The target is a reverse transcriptase-like protein.

Target sequence: MLKIYIDAAFQSKTRTAGLAIIINDDGQQTPYKIRIEDVYDNHQAEFFALDQVLKLLEVNEQLDETLFIHSDSKIVVQSVQKSYVKEEHYREILKRILMRLEKAPLAFIKWIPEKENRGADQLAKQALHQQGKLMSWIE

Starting minibinder sequence: MSFESSEERIEKIKILREIIKILAKKGMSPEKLVRIQVKLMSRASVDDLEDMLEQLKERYEKKQ

Backbone model:
């Protein structure tokens, strides 16, 4: 069973984002930071954070775990729960997310307020500003 | 680690029975159901299990 917190920080001037992933396994927290470029907006960055945690879990053979995924992005949570998003710029990333979730039968996504996601928020800002060790993007 | 009362443990057992019933109906193997039950009882809160049950019902009983 894994408790996962994701967030993203977006800089519109440079169209760059910092992505944060925190995986809690029975009280043991592991942080991950990713910096990416050519991001459309803050919402797409949040979708990228979810995409990357699912790819990370797949690489680690953990998609069959019980997964409680927390995001403060209403659009990400609602789009996954409805299997649909109206905005064109999010459709391809949502499609990839949904395809991977088919391999994760015990994955559950939940919205949380930003005040409950401060650890992931700070980590995303660190990633945006290239502070500390960054993980490479997972294809 | 959380400290769990007897009332909380009883409530978790009730919710978990409903969760296991849904997963079994959807074809999950008995061996996997036992592993999930053990992990959820030891690591999940009542709130975690309630949210999980709500999402499973929406996914498998109210799909639109």
């Amino acid at each position: 069973m894994l408790k996962i917190y994701i967030d993203a920080a977006f800089q519109s001037k440079t169209r760059t984002a910092g992505l944060a992933i925190i995986i809690n396994d029975d009280g043991q927290q592991t942080p991950y930071k990713i910096r990416i470029e050519d991001v459309y907006d803050n919402h797409q960055a949040e979708f990228f954070a979810l995409d990357q945690v699912l790819k990370l879990l797949e690489v680690n053979e953990q998609l069959d775990e019980t997964l409680f995924i927390h995001s403060d992005s209403k659009i990400v949570v609602q789009s996954v729960q409805k299997s649909y998003v109206k905005e064109e710029h999010y459709r391809e990333i949502l499609k990839r997310i949904l395809m991977r979730l088919e391999k994760a039968p015990l994955a559950f996504i939940k919205w949380i307020p930003e005040k409950e996601n401060r650890g992931a928020d700070q980590l995303a800002k660190q990633a945006l500003h290239q502070q500390g060790k960054l993980m490479s993007w997972i294809e | 680690m959380s400290f769990e009362s007897s009332e909380e443990r009883i409530e978790k057992i009730k919710i978990l029975r409903e969760i296991i019933k849904i997963l079994a109906k959807k074809g999950m193997s008995p061996e996997k159901l036992v592993r999930i039950q053990v992990k959820l009882m030891s690591r999940a809160s009542v709130d975690d299990l309630e949210d999980m049950l709500e999402q499973l019902k929406e996914r498998y009983e109210k799909k639109q």

Every structure described here, and every gain, loss or lack of change in binding, is computed rather than measured.

## Candidate 1: K39E and D47E

Once K39E and D47E are in the binder, predicted affinity is much higher. In helix 2, Lys39 forms a salt bridge with the target's Glu65. Glu39 instead rests against the target's Met1 and hydrogen-bonds to its backbone, despite the like charge of Glu65 nearby. The binder's Arg43 also gains a bond to that backbone.

In helix 3, Asp47 has no stable partner, whereas the longer Glu47 forms a salt bridge with the target's Lys110. Either mutation could drive the gain, and both enter the baseline, the best design so far.

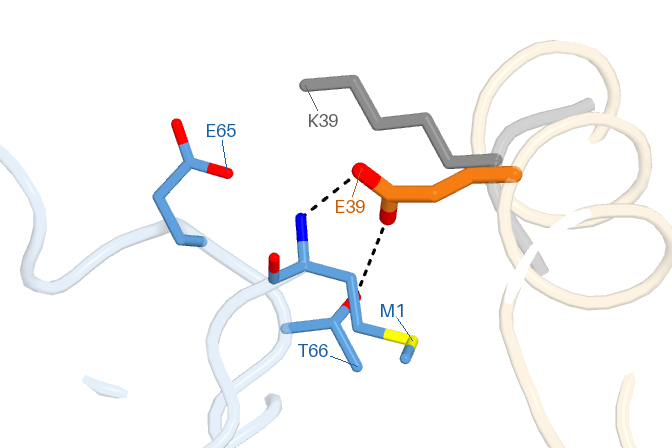
K39E beside the target's Met1, Glu65 and Thr66, with the old side chain gray, the new one orange and target residues blue. Only one of the repeated predictions is pictured each time, with dashes for its possible hydrogen bonds; the discussion ignores those that don't recur across predictions.

## Candidate 2: R43G and L56Y

The binder carrying R43G and L56Y is predicted to underperform the baseline. Glycine gives up Arg43's contacts with the target's Met1, Asp25 and Asp26, bonding through its backbone to Lys3 instead. Tyr56 trades leucine's packing against the target's Phe108 for contacts with Leu106. The whole binder also shifts, making the cost hard to assign. Neither mutation is kept.

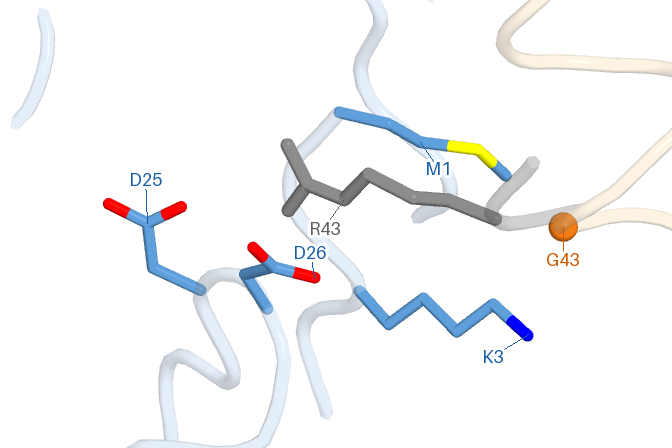
R43G with the target's Met1, Lys3, Asp25 and Asp26.

## Candidate 3: E61V and K63G

There is reason to expect that E61V and K63G make binding neither stronger nor weaker. Both lie near the binder's C-terminus and make no lasting contact with the target before or after, which probably explains the result. The baseline stands.

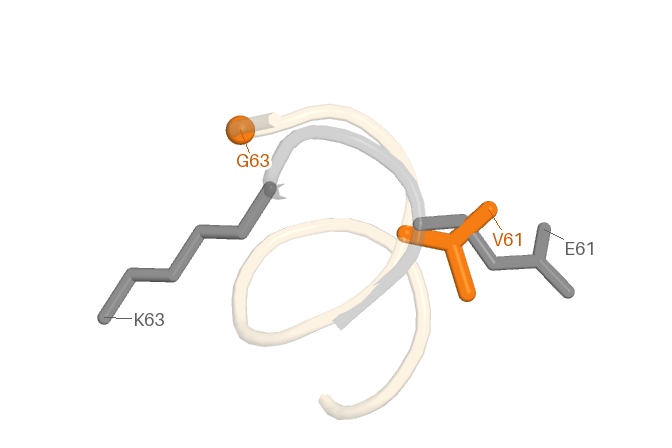
E61V and K63G, with no target residue near enough to draw.

## Candidate 4: R43Y and R59P

With R43Y and R59P in the sequence, computed affinity is much lower. Tyr43 still touches the target's Met1 but cannot replace arginine's salt bridges to Asp25 and Asp26. Pro59 loses Arg59's hydrogen bonds to the target backbone at Pro105 and Ala107, along with its packing against Phe108. Proline may also distort helix 3. Both are discarded.

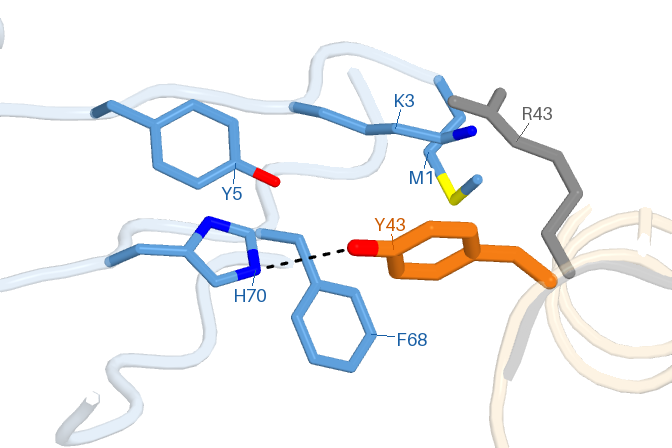
R43Y near the target's Met1, Lys3 and Phe68, with the old binder laid onto the new pose.

## Candidate 5: I36T and D51L

Carrying I36T and D51L, the binder outperforms the baseline in predicted binding. Thr36, in helix 2, lies against the target's Leu106 as isoleucine does. In helix 3, Leu51 retains aspartate's contact with the target's Lys110 and adds Phe68, an aromatic surface that plausibly suits a nonpolar partner.

Elsewhere, the binder's Lys32, Asp48 and Arg59 gain polar contacts with the target's Asp64, Lys110 and Leu101, respectively, while some contacts disappear, including the salt bridge from binder Arg43 to target Asp25. Neither mutation can be credited alone, and both join the baseline.

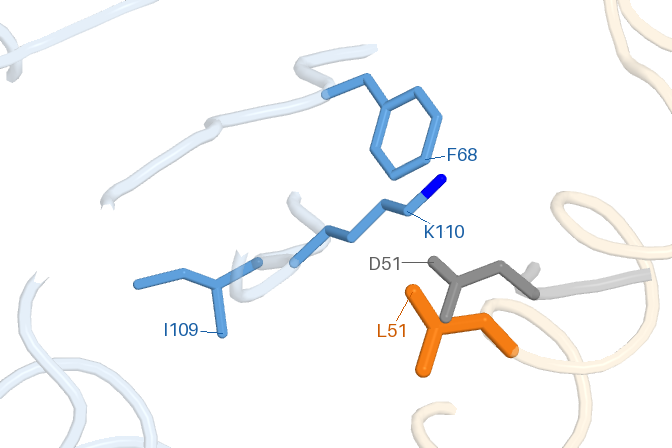
D51L with the target's Phe68, Ile109 and Lys110.

## Candidate 6: R35H and L40F

R35H and L40F, both in helix 2, are expected to leave binding about the same. Position 35 engages the target in neither form. Leu40 only grazes the target's Met1 and Thr66, while Phe40 settles against both and reaches Phe108. However, the binder's Thr36 loses the target's Leu106, perhaps offsetting the added packing. Neither is adopted.

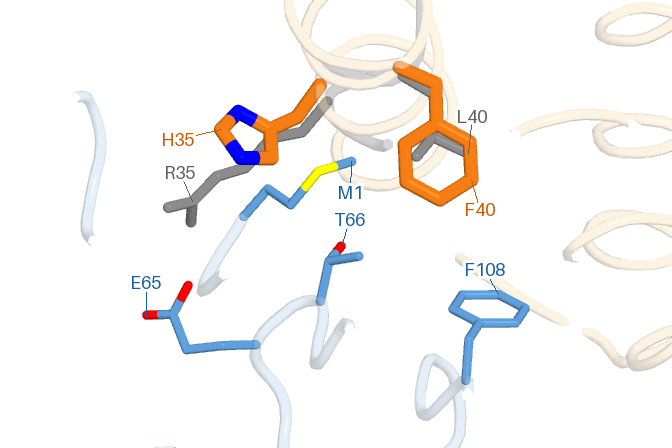
L40F and R35H with the target's Met1, Glu65, Thr66 and Phe108.

## Candidate 7: R9I and V34R

Once R9I and V34R are in place, predicted affinity is essentially unchanged. One removes a charge from helix 1 and the other adds one to helix 2, but neither the old nor the new side chains hold on to the target. The baseline is retained.

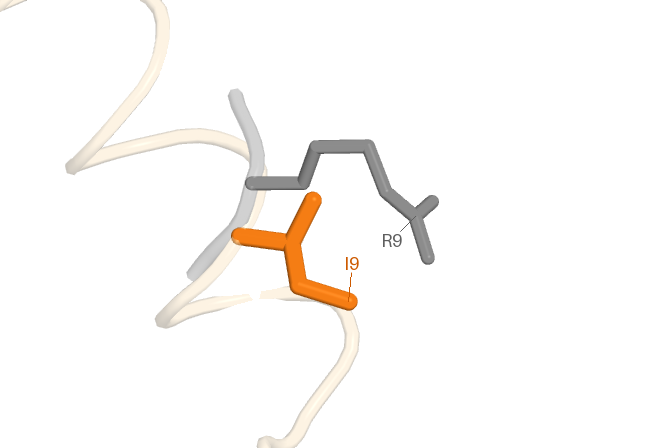
R9I, with no target residue close enough to show.

## Candidate 8: R43H and K57M

A binder bearing R43H and K57M roughly matches the baseline in modelled binding. His43 stays against the target's Met1 and exchanges the Asp26 salt bridge for a hydrogen bond from its own backbone to the target's Lys3, apparently an even trade. Position 57, in helix 3, has no steady partner either way. Neither mutation carries forward.

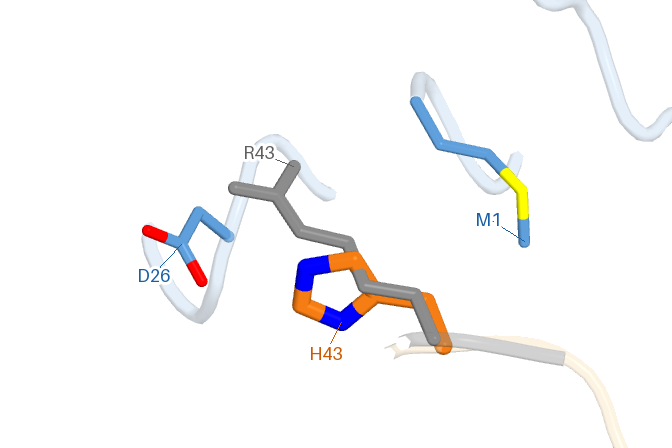
R43H with the target's Met1 and Asp26.

## Candidate 9: E39F and R59L

There is reason to expect that E39F and R59L make binding far weaker. The candidate cannot be placed reliably on the target, so its contacts are unknown. In the baseline, Glu39 hydrogen-bonds to the target's Met1 and Thr66, and Arg59 to the target backbone at Leu101 and Ala104. Nonpolar side chains cannot supply such bonds, a likely reason for the decline. Both are dropped.

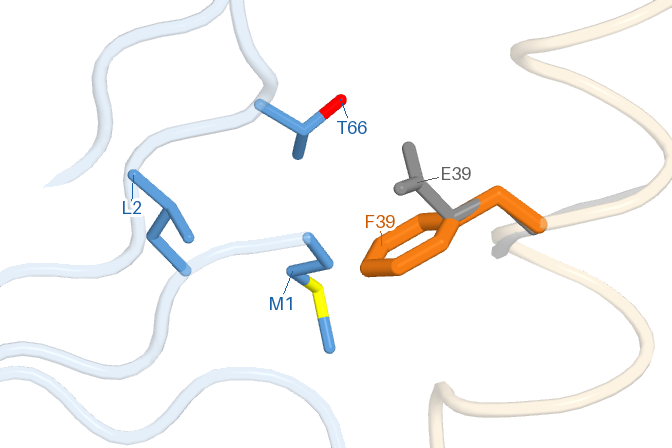
E39F near the target's Met1, Leu2 and Thr66, with the variant laid onto the earlier design's pose.

## Candidate 10: K32L and R43H

With K32L and R43H introduced, computed affinity stays about level. Leu32, in helix 2, forfeits lysine's hydrogen bond to the target backbone at Asp64, and His43 again swaps the target's Asp26 for Lys3. The bond from Lys32 therefore seems dispensable. The baseline remains.

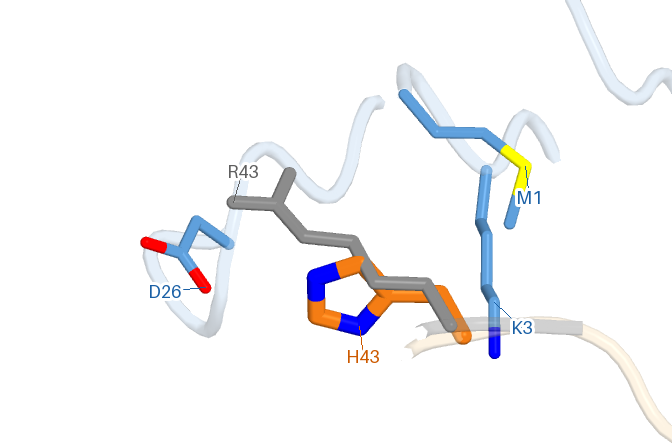
R43H with the target's Met1, Lys3 and Asp26.

## Candidate 11: M52I and R59K

The binder with M52I and R59K is predicted to fall far short of the baseline. In helix 3, Met52 spans the target's Phe68 and Phe108, but branched Ile52 reaches only Phe108. Lys59 merely brushes the target's Leu101, Ala104 and Pro105, and the binder's Tyr60 loses its bond to that proline.

Positive charge alone seems unable to replace arginine's broad hydrogen-bonding group, although the lost packing at position 52 may matter too. Neither is kept.

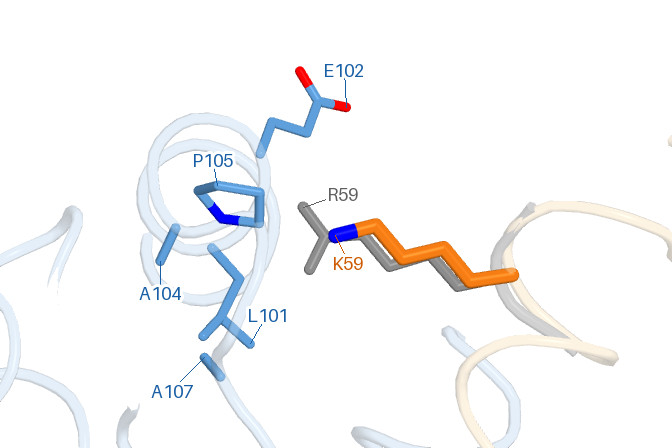
R59K with the target's Leu101, Ala104 and Pro105.

## Candidate 12: V38S and R43H

V38S and R43H are expected neither to strengthen nor to weaken binding. Position 38, in helix 2, has no persistent target contact as valine or serine. His43 once more keeps the target's Met1 and bonds to Lys3, supporting the view that the Asp26 salt bridge is replaceable. The baseline holds.

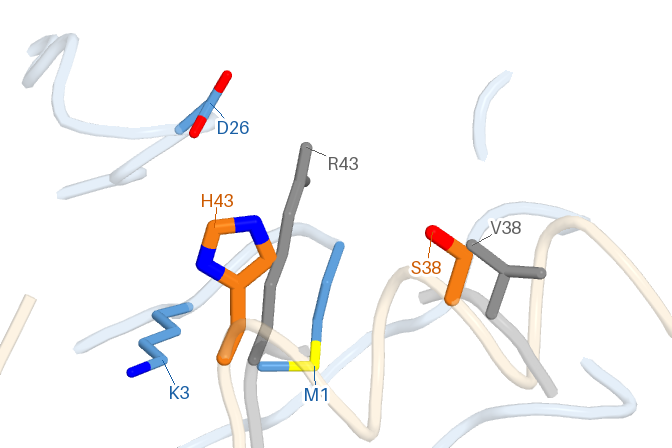
R43H and V38S with the target's Met1, Lys3 and Asp26.

## Candidate 13: K32A and L40F

Once K32A and L40F are in the sequence, modelled affinity is much the same. Ala32 lacks lysine's bond to the target's Asp64. Phe40 again meets the target's Met1, Thr66 and Phe108, while Leu106 loses touch with the binder's Thr36. Extra packing at one position need not improve the whole interface, and neither mutation is retained.

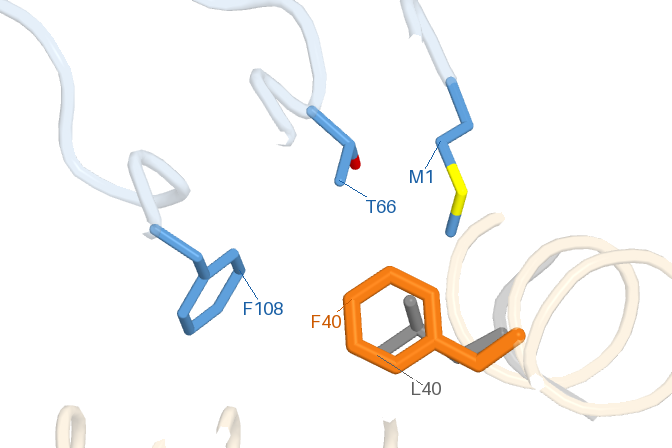
L40F with the target's Met1, Thr66 and Phe108.

## Candidate 14: E47M and Y60K

Carrying E47M and Y60K, the binder trails the baseline in predicted binding. Met47 gives up only a glancing contact with the target's Lys110. Lys60 loses tyrosine's hydrogen bond to the target backbone at Pro105, and the binder's Arg59 moves its bonds from the target's Leu101 and Ala104 to Pro105 and Ala107. This disturbance late in helix 3 seems the likelier cause, though it is not isolated. Both are set aside.

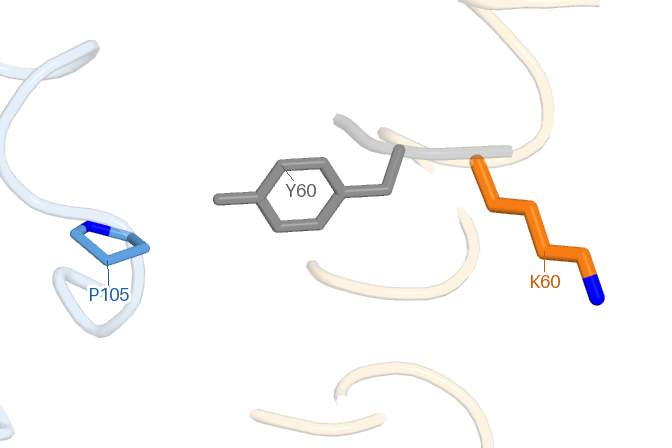
Y60K with the target's Pro105.

## Candidate 15: L23Y and L56M

There is reason to expect that L23Y and L56M weaken binding greatly. In helix 1, Tyr23 keeps leucine's contact with the target's Leu106 and adds packing and a hydrogen bond at Pro105. Met56, like leucine, lies against the target's Phe108.

These contacts do not explain so large a loss. The binder's Arg59 again switches to the target's Pro105 and Ala107, which may contribute. The baseline is unchanged.

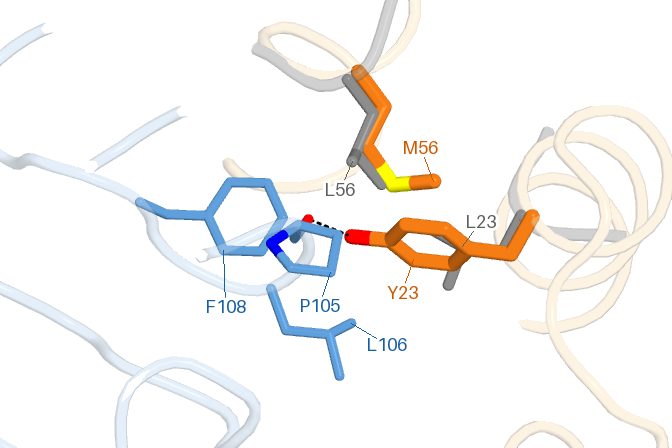
L23Y and L56M with the target's Pro105, Leu106 and Phe108.

## Candidate 16: L23Y and R43K

With L23Y and R43K in place, predicted affinity is lower. Lys43 preserves the contact with the target's Met1 and the salt bridge to Asp26. Tyr23 again bonds to the target's Pro105, while the binder's Tyr60 loses its bond there and Arg59 makes the same switch. Both Tyr23 candidates decline, suggesting that the larger ring disturbs how helix 3 meets this target loop. Neither mutation is adopted.

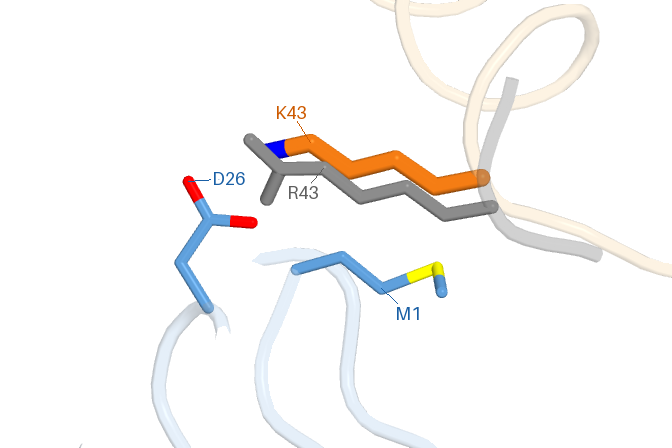
R43K with the target's Met1 and Asp26.

## Candidate 17: E39Q and K63N

The binder bearing E39Q and K63N is predicted to perform about as well as the baseline. Gln39 keeps the packing against the target's Met1 and the hydrogen bond to Thr66. It avoids the like charge of the target's Glu65 but loses the Met1 backbone bond, effects that may cancel. Position 63 still has no regular partner, and the baseline stays.

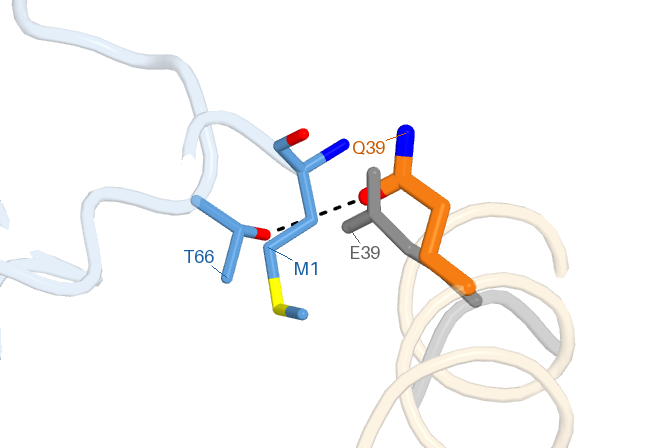
E39Q with the target's Met1 and Thr66.

## Candidate 18: M28R and Y60L

M28R and Y60L are expected to make binding weaker. Arg28, in a binder loop, keeps methionine's contact with the target's Leu106 and adds a salt bridge to Asp64, which loses its bond to the binder's Lys32. Leu60 cannot make tyrosine's bond to the target's Pro105, and the binder's Arg59 shifts as it does with Y60K. That recurrence suggests Tyr60 helps position its neighbor. Both mutations are dropped.

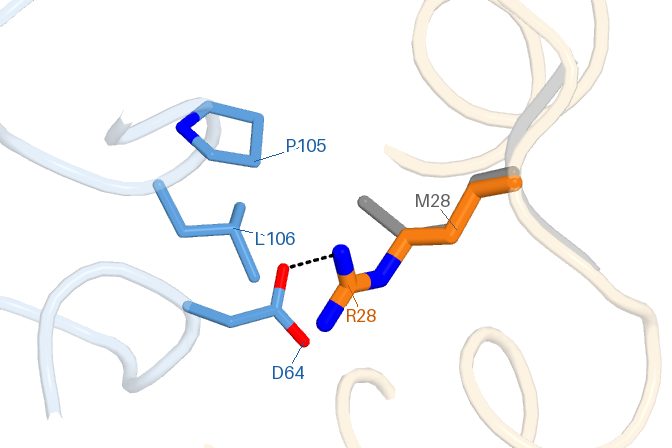
M28R with the target's Asp64, Pro105 and Leu106.

## Candidate 19: E39N and L51T

Once E39N and L51T are in the sequence, computed affinity is far lower. The shorter Asn39 holds the target's Met1 but loses Thr66. Thr51 touches the target's Phe68 but no longer Lys110, whose salt bridge passes from the binder's Asp48 to Glu47. The binder's Thr36 and Arg59 also lose the target's Leu106 and Leu101, respectively. Reduced reach at either mutated position could be responsible, and neither change is kept.

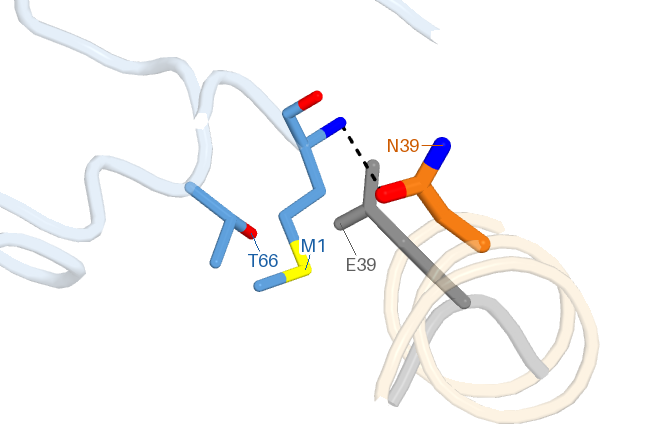
E39N with the target's Met1 and Thr66.

## What the predictions favor

The best design overall is candidate 5, which carries I36T, K39E, D47E and D51L. It is predicted to bind far better than the starting minibinder, and its interface is modelled with confidence.

Final sequence: MSFESSEERIEKIKILREIIKILAKKGMSPEKLVRTQVELMSRASVEDLELMLEQLKERYEKKQ

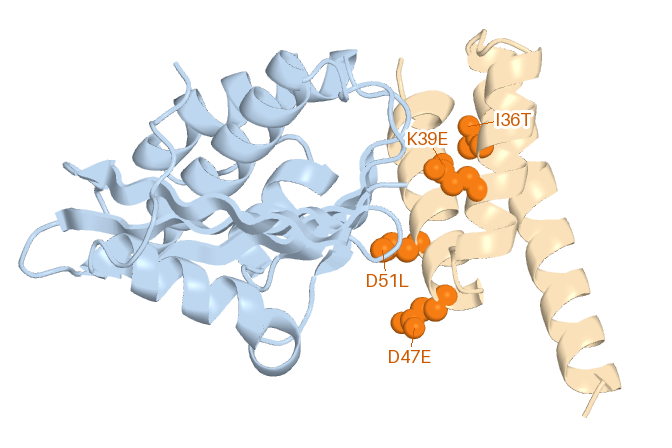
The final complex, with the target pale blue, the binder pale orange and side chains that differ from the start as orange spheres.

Because the mutations come in pairs, preferences at single positions are inferences. The predictions favor nonpolar side chains at binder positions 51, 52 and 56, where leucine, methionine and leucine cover the target's Phe68 and Phe108. The binder's Leu23, Met28 and Thr36 gather around the target's Leu106, while its Asp48 and Gln55 make polar contacts with the target's Lys110 and Ile109.

At the target backbone from Leu101 to Pro105, the favored hydrogen-bonding partners are the binder's Arg59 and Tyr60. Binder position 39 appears to need a polar side chain long enough to reach the target's Thr66, either glutamate or glutamine, and position 43 accepts arginine or histidine against the target's Met1.

The predictions argue against replacing Arg59 or Tyr60 and against tyrosine at position 23, and more tentatively against shorter side chains at 39, 51 and 52. Phenylalanine at 40 and the mutations tried away from the interface appear tolerated, but bring no predicted gain.